Biochemist: The target is a TsaA-like domain-containing protein from Gammaproteobacteria, possibly just one domain of it. Its sequence is MKIEPIGQVHAENGTFQLQIQPQYQKGLEDLQKFSHIQLLWWGHHSDTEELRRTLTCTNPYHGGPDTLGVFATRSPFRPNPLLLSIVEIQNIDLEKGVISLYWVDAEHGTPILDIKPYLPCSDRVKNSRVAEWCQNWPDWYEDSAHFDWSKVLVY

The starting design, an 80-residue minibinder, is NESKVFRRGLRDEFKRFLRQYQRLKDSGASPELLRRFVVKFLLEYGPHFQQFKKQAEEEGDDDEDNYEYMRRVLKRLLKQ

Predicted starting complex, target first:
């Protein structure tokens, strides 16, 4: 199985863009009709043999287990350092294959693996259950900035 | 060895995080945006801080100081 990047992140001087390679640019048609997308990107700094052997985390969360499996975390220290961000489209230049974003957490030069529209019918689960150490974490993306995260991790 | 590679990996990601944080702040990012960025780092890399601490204590090297530095900086940023 082989995965190739479709483009890269541009993140400089307060400007955030996804720059899509010419051969993939037709895939961007009509994407601007969605406000939000799922961006799948490669944690290329974690793409080493040693870091990709990571399967567990030691006592990561207050109120959590002594050992937690890496798939119960969002860490790029994992067998395949794939990351997922939900981002808001500002504008798409179809001729240049450039998606302008209000912001993105991936750094400049980060490889992009895939883009999908955010679809509430598929991506939002009503009344989801989470592990006990996450019970009081915010339910909504917009609320996460107002929560006291200093009490979540053991340290 | 694997433990040193792991600790270097986490230190390097923390340095990248601080550079990105400073660049966002210098570009006029709102306090809310900055806090969301810190939270993303916390959710992605925070799970590894206890292993880092444990390994540093077992090997008795400069990473004990690096752990304390990263911890204090992260806690300060989360309280802004």

Where does it sit?

Structural biologist: Its three helices cover a loop-rich target surface, with aromatic footholds at Phe77, Trp103, Trp137, Trp149 and Tyr155. All structures and binding effects here are computed, not measured. Each round modifies the running best and is compared with it; substitutions carry forward only when I say so.

Biochemist: What happens when the binder's Phe37 goes to Gln and Leu78 to Tyr?

Structural biologist: Phe37 lies against the target's Trp103 and Asp105, Leu78 against its Trp149 and Ser150. The predicted loss is large. Tyr78 gains backbone hydrogen bonds, but Gln37 keeps only Trp103. Losing aromatic packing or crowding position 78 could be responsible.

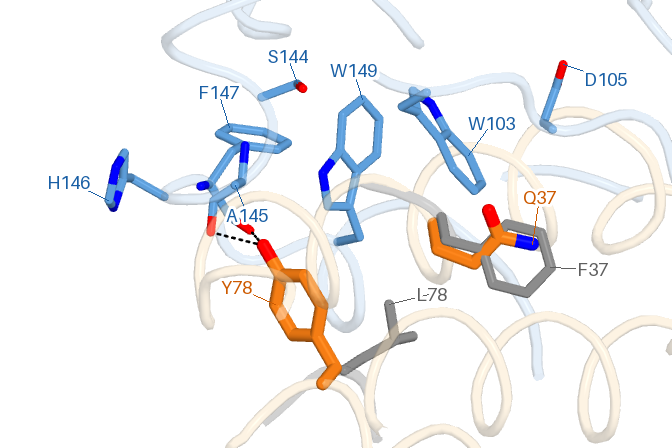
Phe37 to Gln and Leu78 to Tyr near the target's Trp103 and Trp149, with old side chains gray, new ones orange and target residues blue. Dashes in these pictures mark polar contacts in a single prediction; the text goes by what most predictions agree on, which may be fewer bonds.

Biochemist: Leu10 to Val and Arg16 to Lys, in the first helix?

Structural biologist: These touch the target's Phe77 and His45, respectively. Predicted binding is reduced. Both contacts survive, but the binder's Glu13 leaves Phe77, so the shorter side chains may fit less snugly.

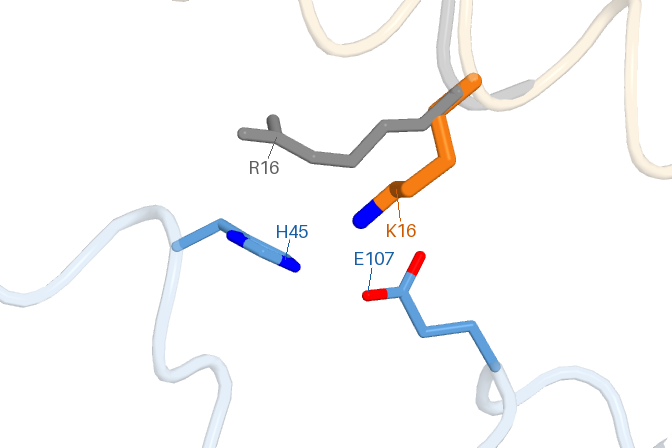
Arg16 to Lys beside the target's His45 and Glu107.

Biochemist: Arg16 to Ser, with Phe37 to His?

Structural biologist: Arg16 rests on the target's His45, Phe37 on its Trp103 and Asp105. The pair comes out behind in the prediction. Ser16 trades His45 for a hydrogen bond to the target's Glu107, and His37, like glutamine, retains only Trp103. Phenylalanine may fill this spot better.

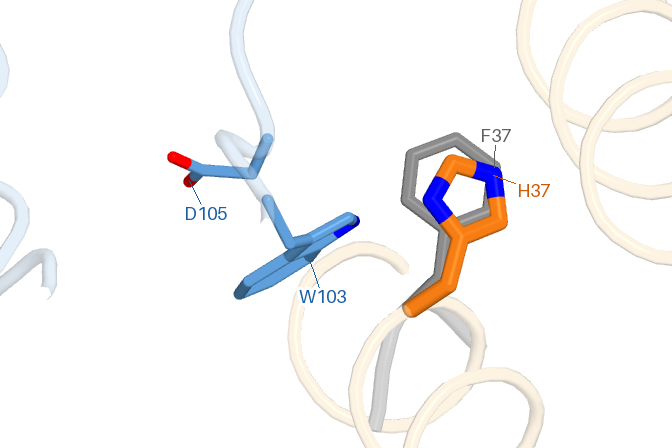
Phe37 to His beside the target's Trp103 and Asp105.

Biochemist: Gly46 to Leu and Phe49 to Val, in the second helix?

Structural biologist: Gly46 grazes the target's Leu153; Phe49 has no lasting target contact. Predicted binding is sharply reduced. Leu46 reaches the target's Pro60 and Tyr61, but the binder's Glu44 loses its backbone hydrogen bond to the target's Ser75. Added bulk may displace the helix, though Val49 could also weaken the fold.

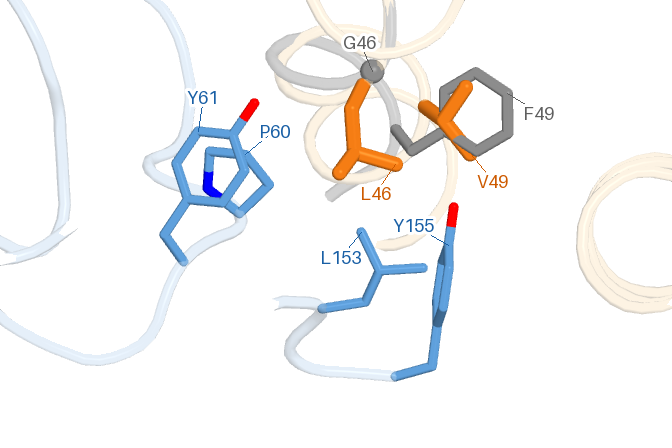
Gly46 to Leu and Phe49 to Val near the target's Pro60, Tyr61 and Leu153.

Biochemist: Ser27 to Thr, with Arg71 to Lys?

Structural biologist: Ser27 brushes the target's Gly14, and Arg71 leans on its Tyr155. Predicted binding is improved, making this the running best. Thr27 nestles against the target's Asn13 and Gly14, perhaps through its extra methyl, while Lys71 keeps Tyr155. Either could be responsible.

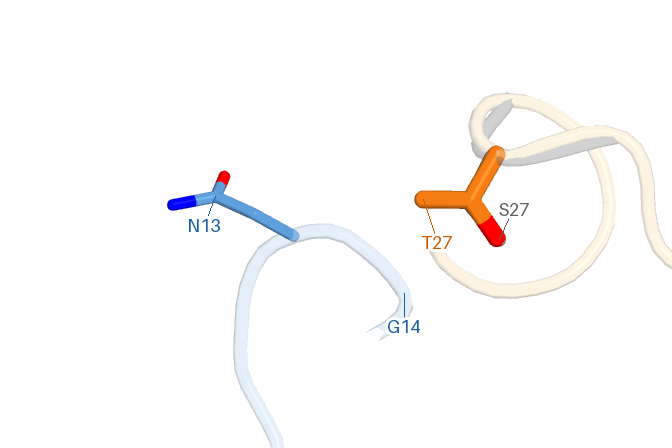
Ser27 to Thr beside the target's Asn13 and Gly14.

Biochemist: Arg23 to Glu and Gln50 to Asn?

Structural biologist: Arg23 has no regular partner; Gln50 spans the target's Thr58, Asn59, Val154 and Tyr155. Predicted binding is essentially unchanged. Glu23 and Asn50 hydrogen-bond to the target backbone at Asn13 and Asn59, respectively, possibly just replacing the bonds Gln50 made.

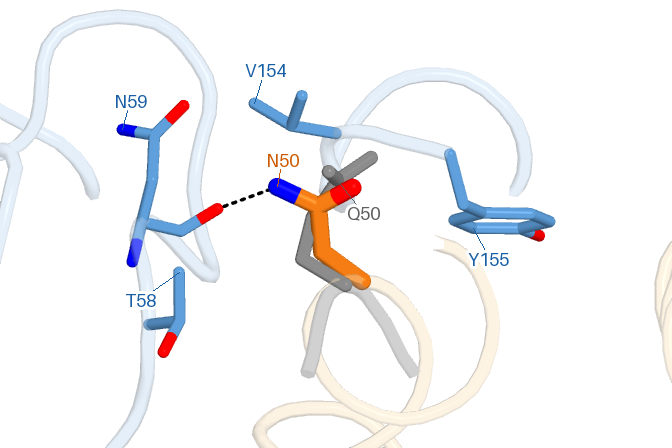
Gln50 to Asn among the target's Thr58, Asn59, Val154 and Tyr155.

Biochemist: Val5 to Ala, with Tyr67 to His?

Structural biologist: Val5 meets the target's Glu50, and Tyr67 scarcely reaches its Tyr155. The result is a predicted gain and a new running best. Ala5 keeps its contact, His67 hydrogen-bonds to Tyr155's backbone, and the binder's Phe49 and Gln50 now pack against that tyrosine. This cluster plausibly helps, although Ala5 may contribute.

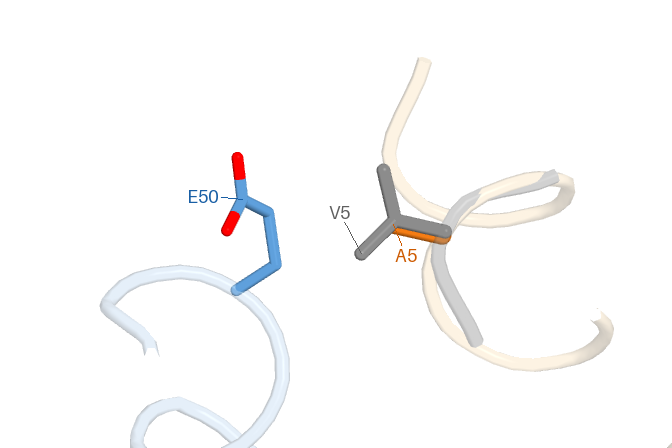
Val5 to Ala beside the target's Glu50.

Biochemist: Glu2 to Arg and Leu43 to Tyr?

Structural biologist: Glu2 forms a salt bridge with the target's Arg53; Leu43 sits on its Trp137. The pair is predicted to destabilize the complex greatly. Arg2 pairs with the target's Glu50 but approaches the like-charged Arg53. Tyr43 adds the target's Trp149, yet contacts around its Trp103 and Asp105 disappear, suggesting the ring shifts the binder.

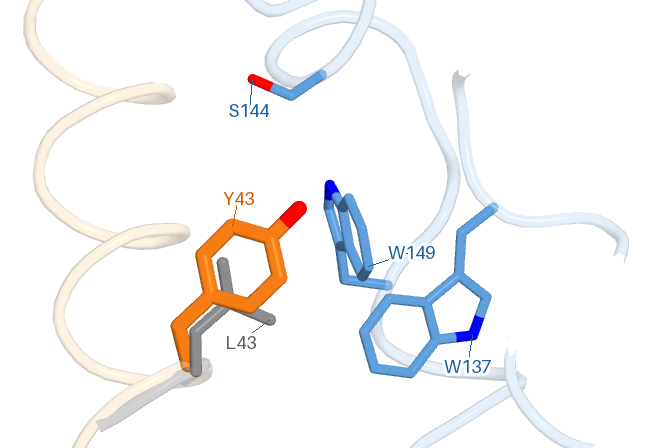
Leu43 to Tyr near the target's Trp137 and Trp149.

Biochemist: Leu10 to Arg, with Tyr45 to Ser?

Structural biologist: Leu10 now only skims the target's Phe77, while Tyr45 covers its Pro76 and Phe77. This comes out far behind in the prediction, with no reliable placement of the binder. New contacts are therefore uncertain; removing a ring and adding charge probably suits this nonpolar patch poorly.

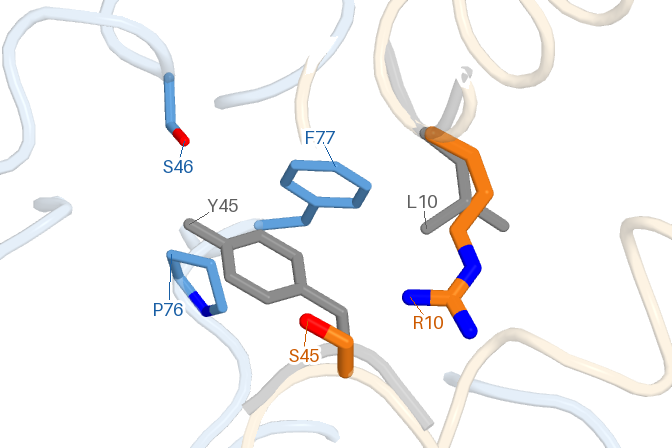
Leu10 to Arg and Tyr45 to Ser near the target's Pro76 and Phe77.

Biochemist: Leu18 to Met and Glu44 to Ser?

Structural biologist: Leu18 makes no consistent target contact. Glu44 touches the target's Arg74 and Leu83, near its like-charged Asp105. Predicted binding stays about level. Ser44 keeps the backbone hydrogen bond to the target's Ser75, and reduced repulsion may offset lost packing.

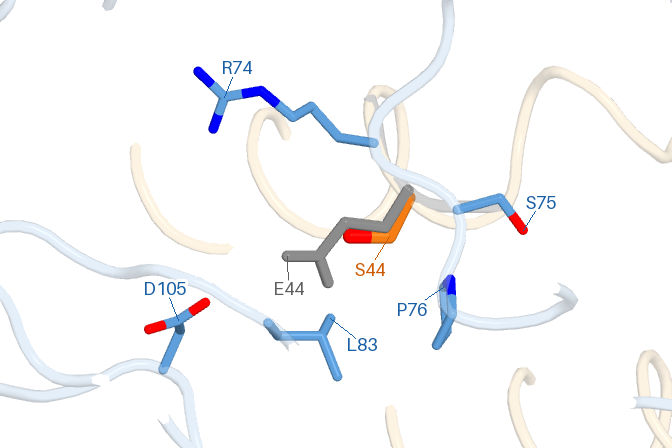
Glu44 to Ser near the target's Arg74, Ser75 and Asp105.

Biochemist: Arg36 to Lys, with Gln50 to Asn?

Structural biologist: Arg36 contacts the target's Trp103 and Tyr141, Gln50 its Thr58, Asn59 and Tyr155. There is no clear predicted gain or loss. Lys36 keeps only Tyr141, and Asn50 again bonds to Asn59's backbone. Either amide seems acceptable at 50.

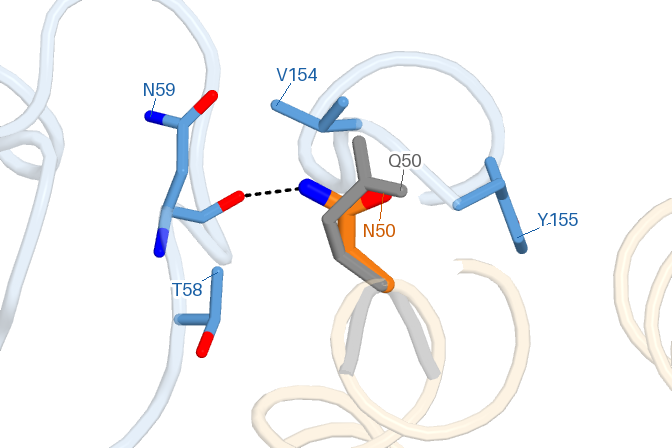
Gln50 to Asn near the target's Asn59, Val154 and Tyr155.

Biochemist: Gln51 to Thr and Leu78 to Gln?

Structural biologist: Gln51 touches the target's Thr58, Leu78 its Trp149 and Ser150. Predicted binding hardly moves. Thr51 hydrogen-bonds to Thr58; Gln78 stays on Trp149 and bonds to the target's Ser150 and Tyr155. These polar contacts may compensate for packing lost nearby.

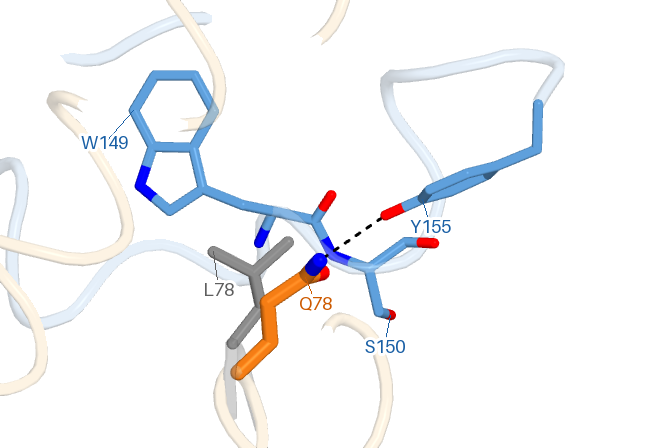
Leu78 to Gln near the target's Trp149, Ser150 and Tyr155.

Biochemist: Leu43 to Gln, with Lys71 to Leu?

Structural biologist: Leu43 lies on the target's Trp137, Lys71 on its Tyr155. A predicted loss follows. Leu71 keeps its partner, but Gln43 loses Trp137 and only grazes its surroundings. Together with the tyrosine variant, this suggests that 43 prefers a medium-sized nonpolar residue.

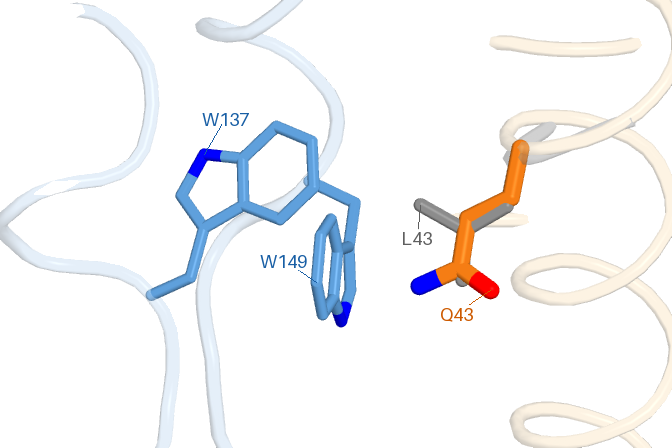
Leu43 to Gln near the target's Trp137 and Trp149.

Biochemist: Arg16 to Lys and Lys71 to Pro?

Structural biologist: Their present target partners are His45 and Tyr155. Predicted binding is greatly reduced. Both contacts persist, and Lys16 adds a hydrogen bond, but His67 loses its bond to Tyr155. Proline probably distorts the third helix, though Lys16 also featured in an earlier loss.

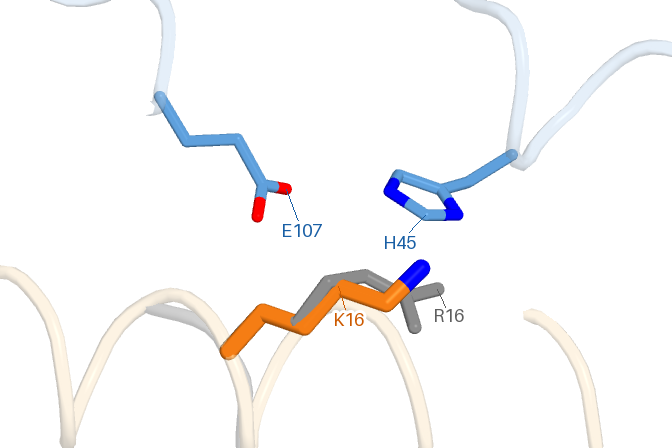
Arg16 to Lys near the target's His45 and Glu107.

Biochemist: Phe6 to Val, with Tyr45 to Val?

Structural biologist: Both rings contact the target's Phe77, and Tyr45 also its Pro76. The design comes out behind in the prediction. Val6 still reaches Phe77, but Val45 holds only Pro76, and the binder's backbone bond to the target's Ser75 disappears. Valines probably cover this patch too thinly.

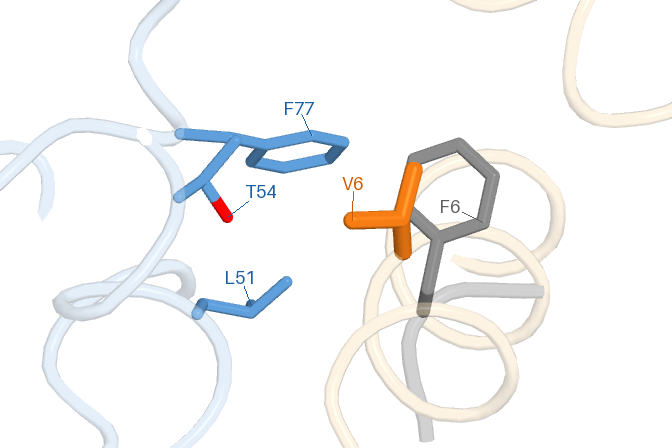
Phe6 to Val near the target's Leu51, Thr54 and Phe77.

Biochemist: Lys40 to Glu and Leu78 to Ile?

Structural biologist: Lys40 hydrogen-bonds to the target's Ser85 and forms a salt bridge with its Asp105; Leu78 meets its Trp149 and Ser150. Predicted binding is about the same. Ile78 preserves that packing, while Glu40 loses both bonds and faces a like charge. The contacts don't explain this tolerance.

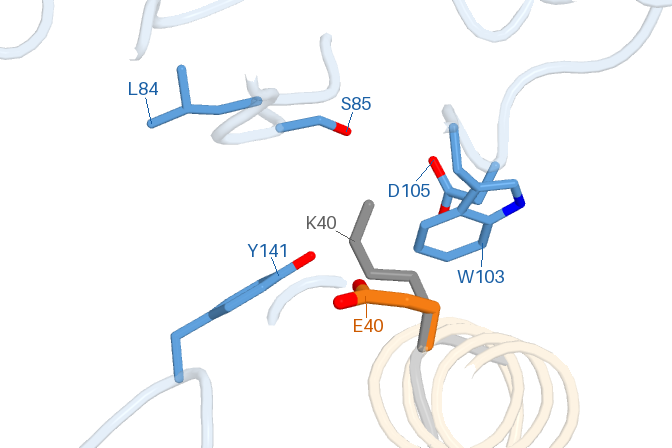
Lys40 to Glu near the target's Ser85 and Asp105.

Biochemist: Glu13 to Ile, with Tyr45 to Trp?

Structural biologist: Both adjoin the target's Phe77, and Tyr45 also its Pro76. They produce a large predicted loss. Trp45 retains both contacts, while Ile13 hardly reaches the target. Tryptophan may be too bulky, or Glu13's reach may matter.

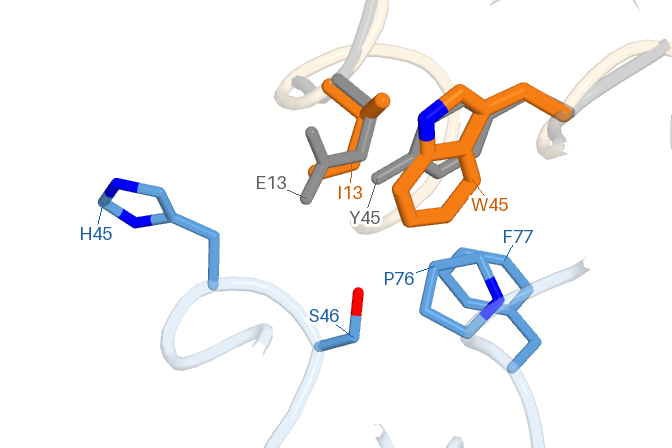
Glu13 to Ile and Tyr45 to Trp near the target's Pro76 and Phe77.

Biochemist: Phe6 to Asp and Phe49 to Tyr?

Structural biologist: Phe6 rests against the target's Phe77, Phe49 against its Tyr155. This is predicted to destabilize the complex strongly. Tyr49 keeps its contact, but Asp6 all but loses Phe77. As with valine, removing the ring probably hurts, here compounded by charge.

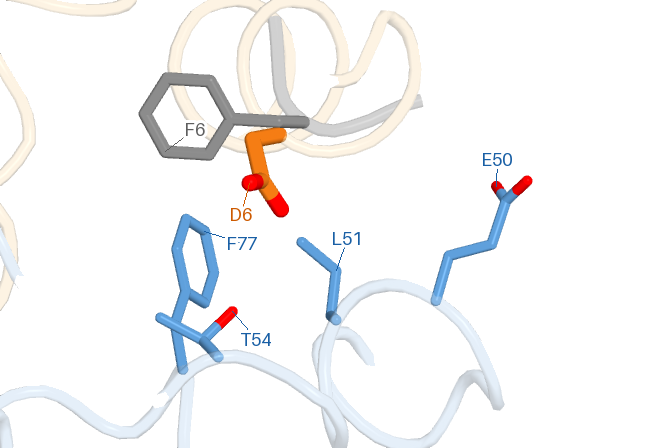
Phe6 to Asp near the target's Leu51, Thr54 and Phe77.

Biochemist: Which design is best overall?

Structural biologist: The one carrying Val5 to Ala, Ser27 to Thr, Tyr67 to His and Arg71 to Lys. Its predicted binding is greatly improved over the start, with a confidently modelled interface: NESKAFRRGLRDEFKRFLRQYQRLKDTGASPELLRRFVVKFLLEYGPHFQQFKKQAEEEGDDDEDNHEYMKRVLKRLLKQ

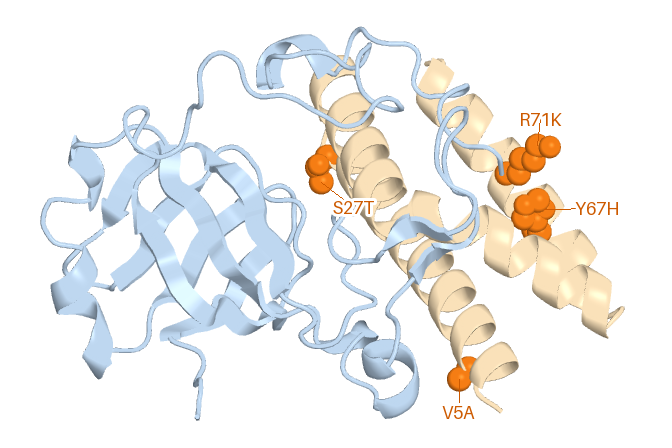
The final complex, with the target pale blue, the binder pale orange and side chains differing from the start as orange spheres.

Biochemist: So what does this target want?

Structural biologist: Substitutions came in pairs, so individual preferences are inferences. The predictions favor binder rings Phe6 and Tyr45 around the target's Phe77, Phe37 against its Trp103, and Leu43 on its Trp137. They also favor keeping the binder's Arg16 and Gly46, with Ala5 and Thr27 at the edges, and His67 and Lys71 at the target's Tyr155. Binder positions 40, 44, 50 and 51 tolerate other polar residues, and 78 accepts isoleucine or glutamine. They disfavor small or charged replacements for those rings, extra bulk at 43, 45, 46 or 78, and proline in the third helix.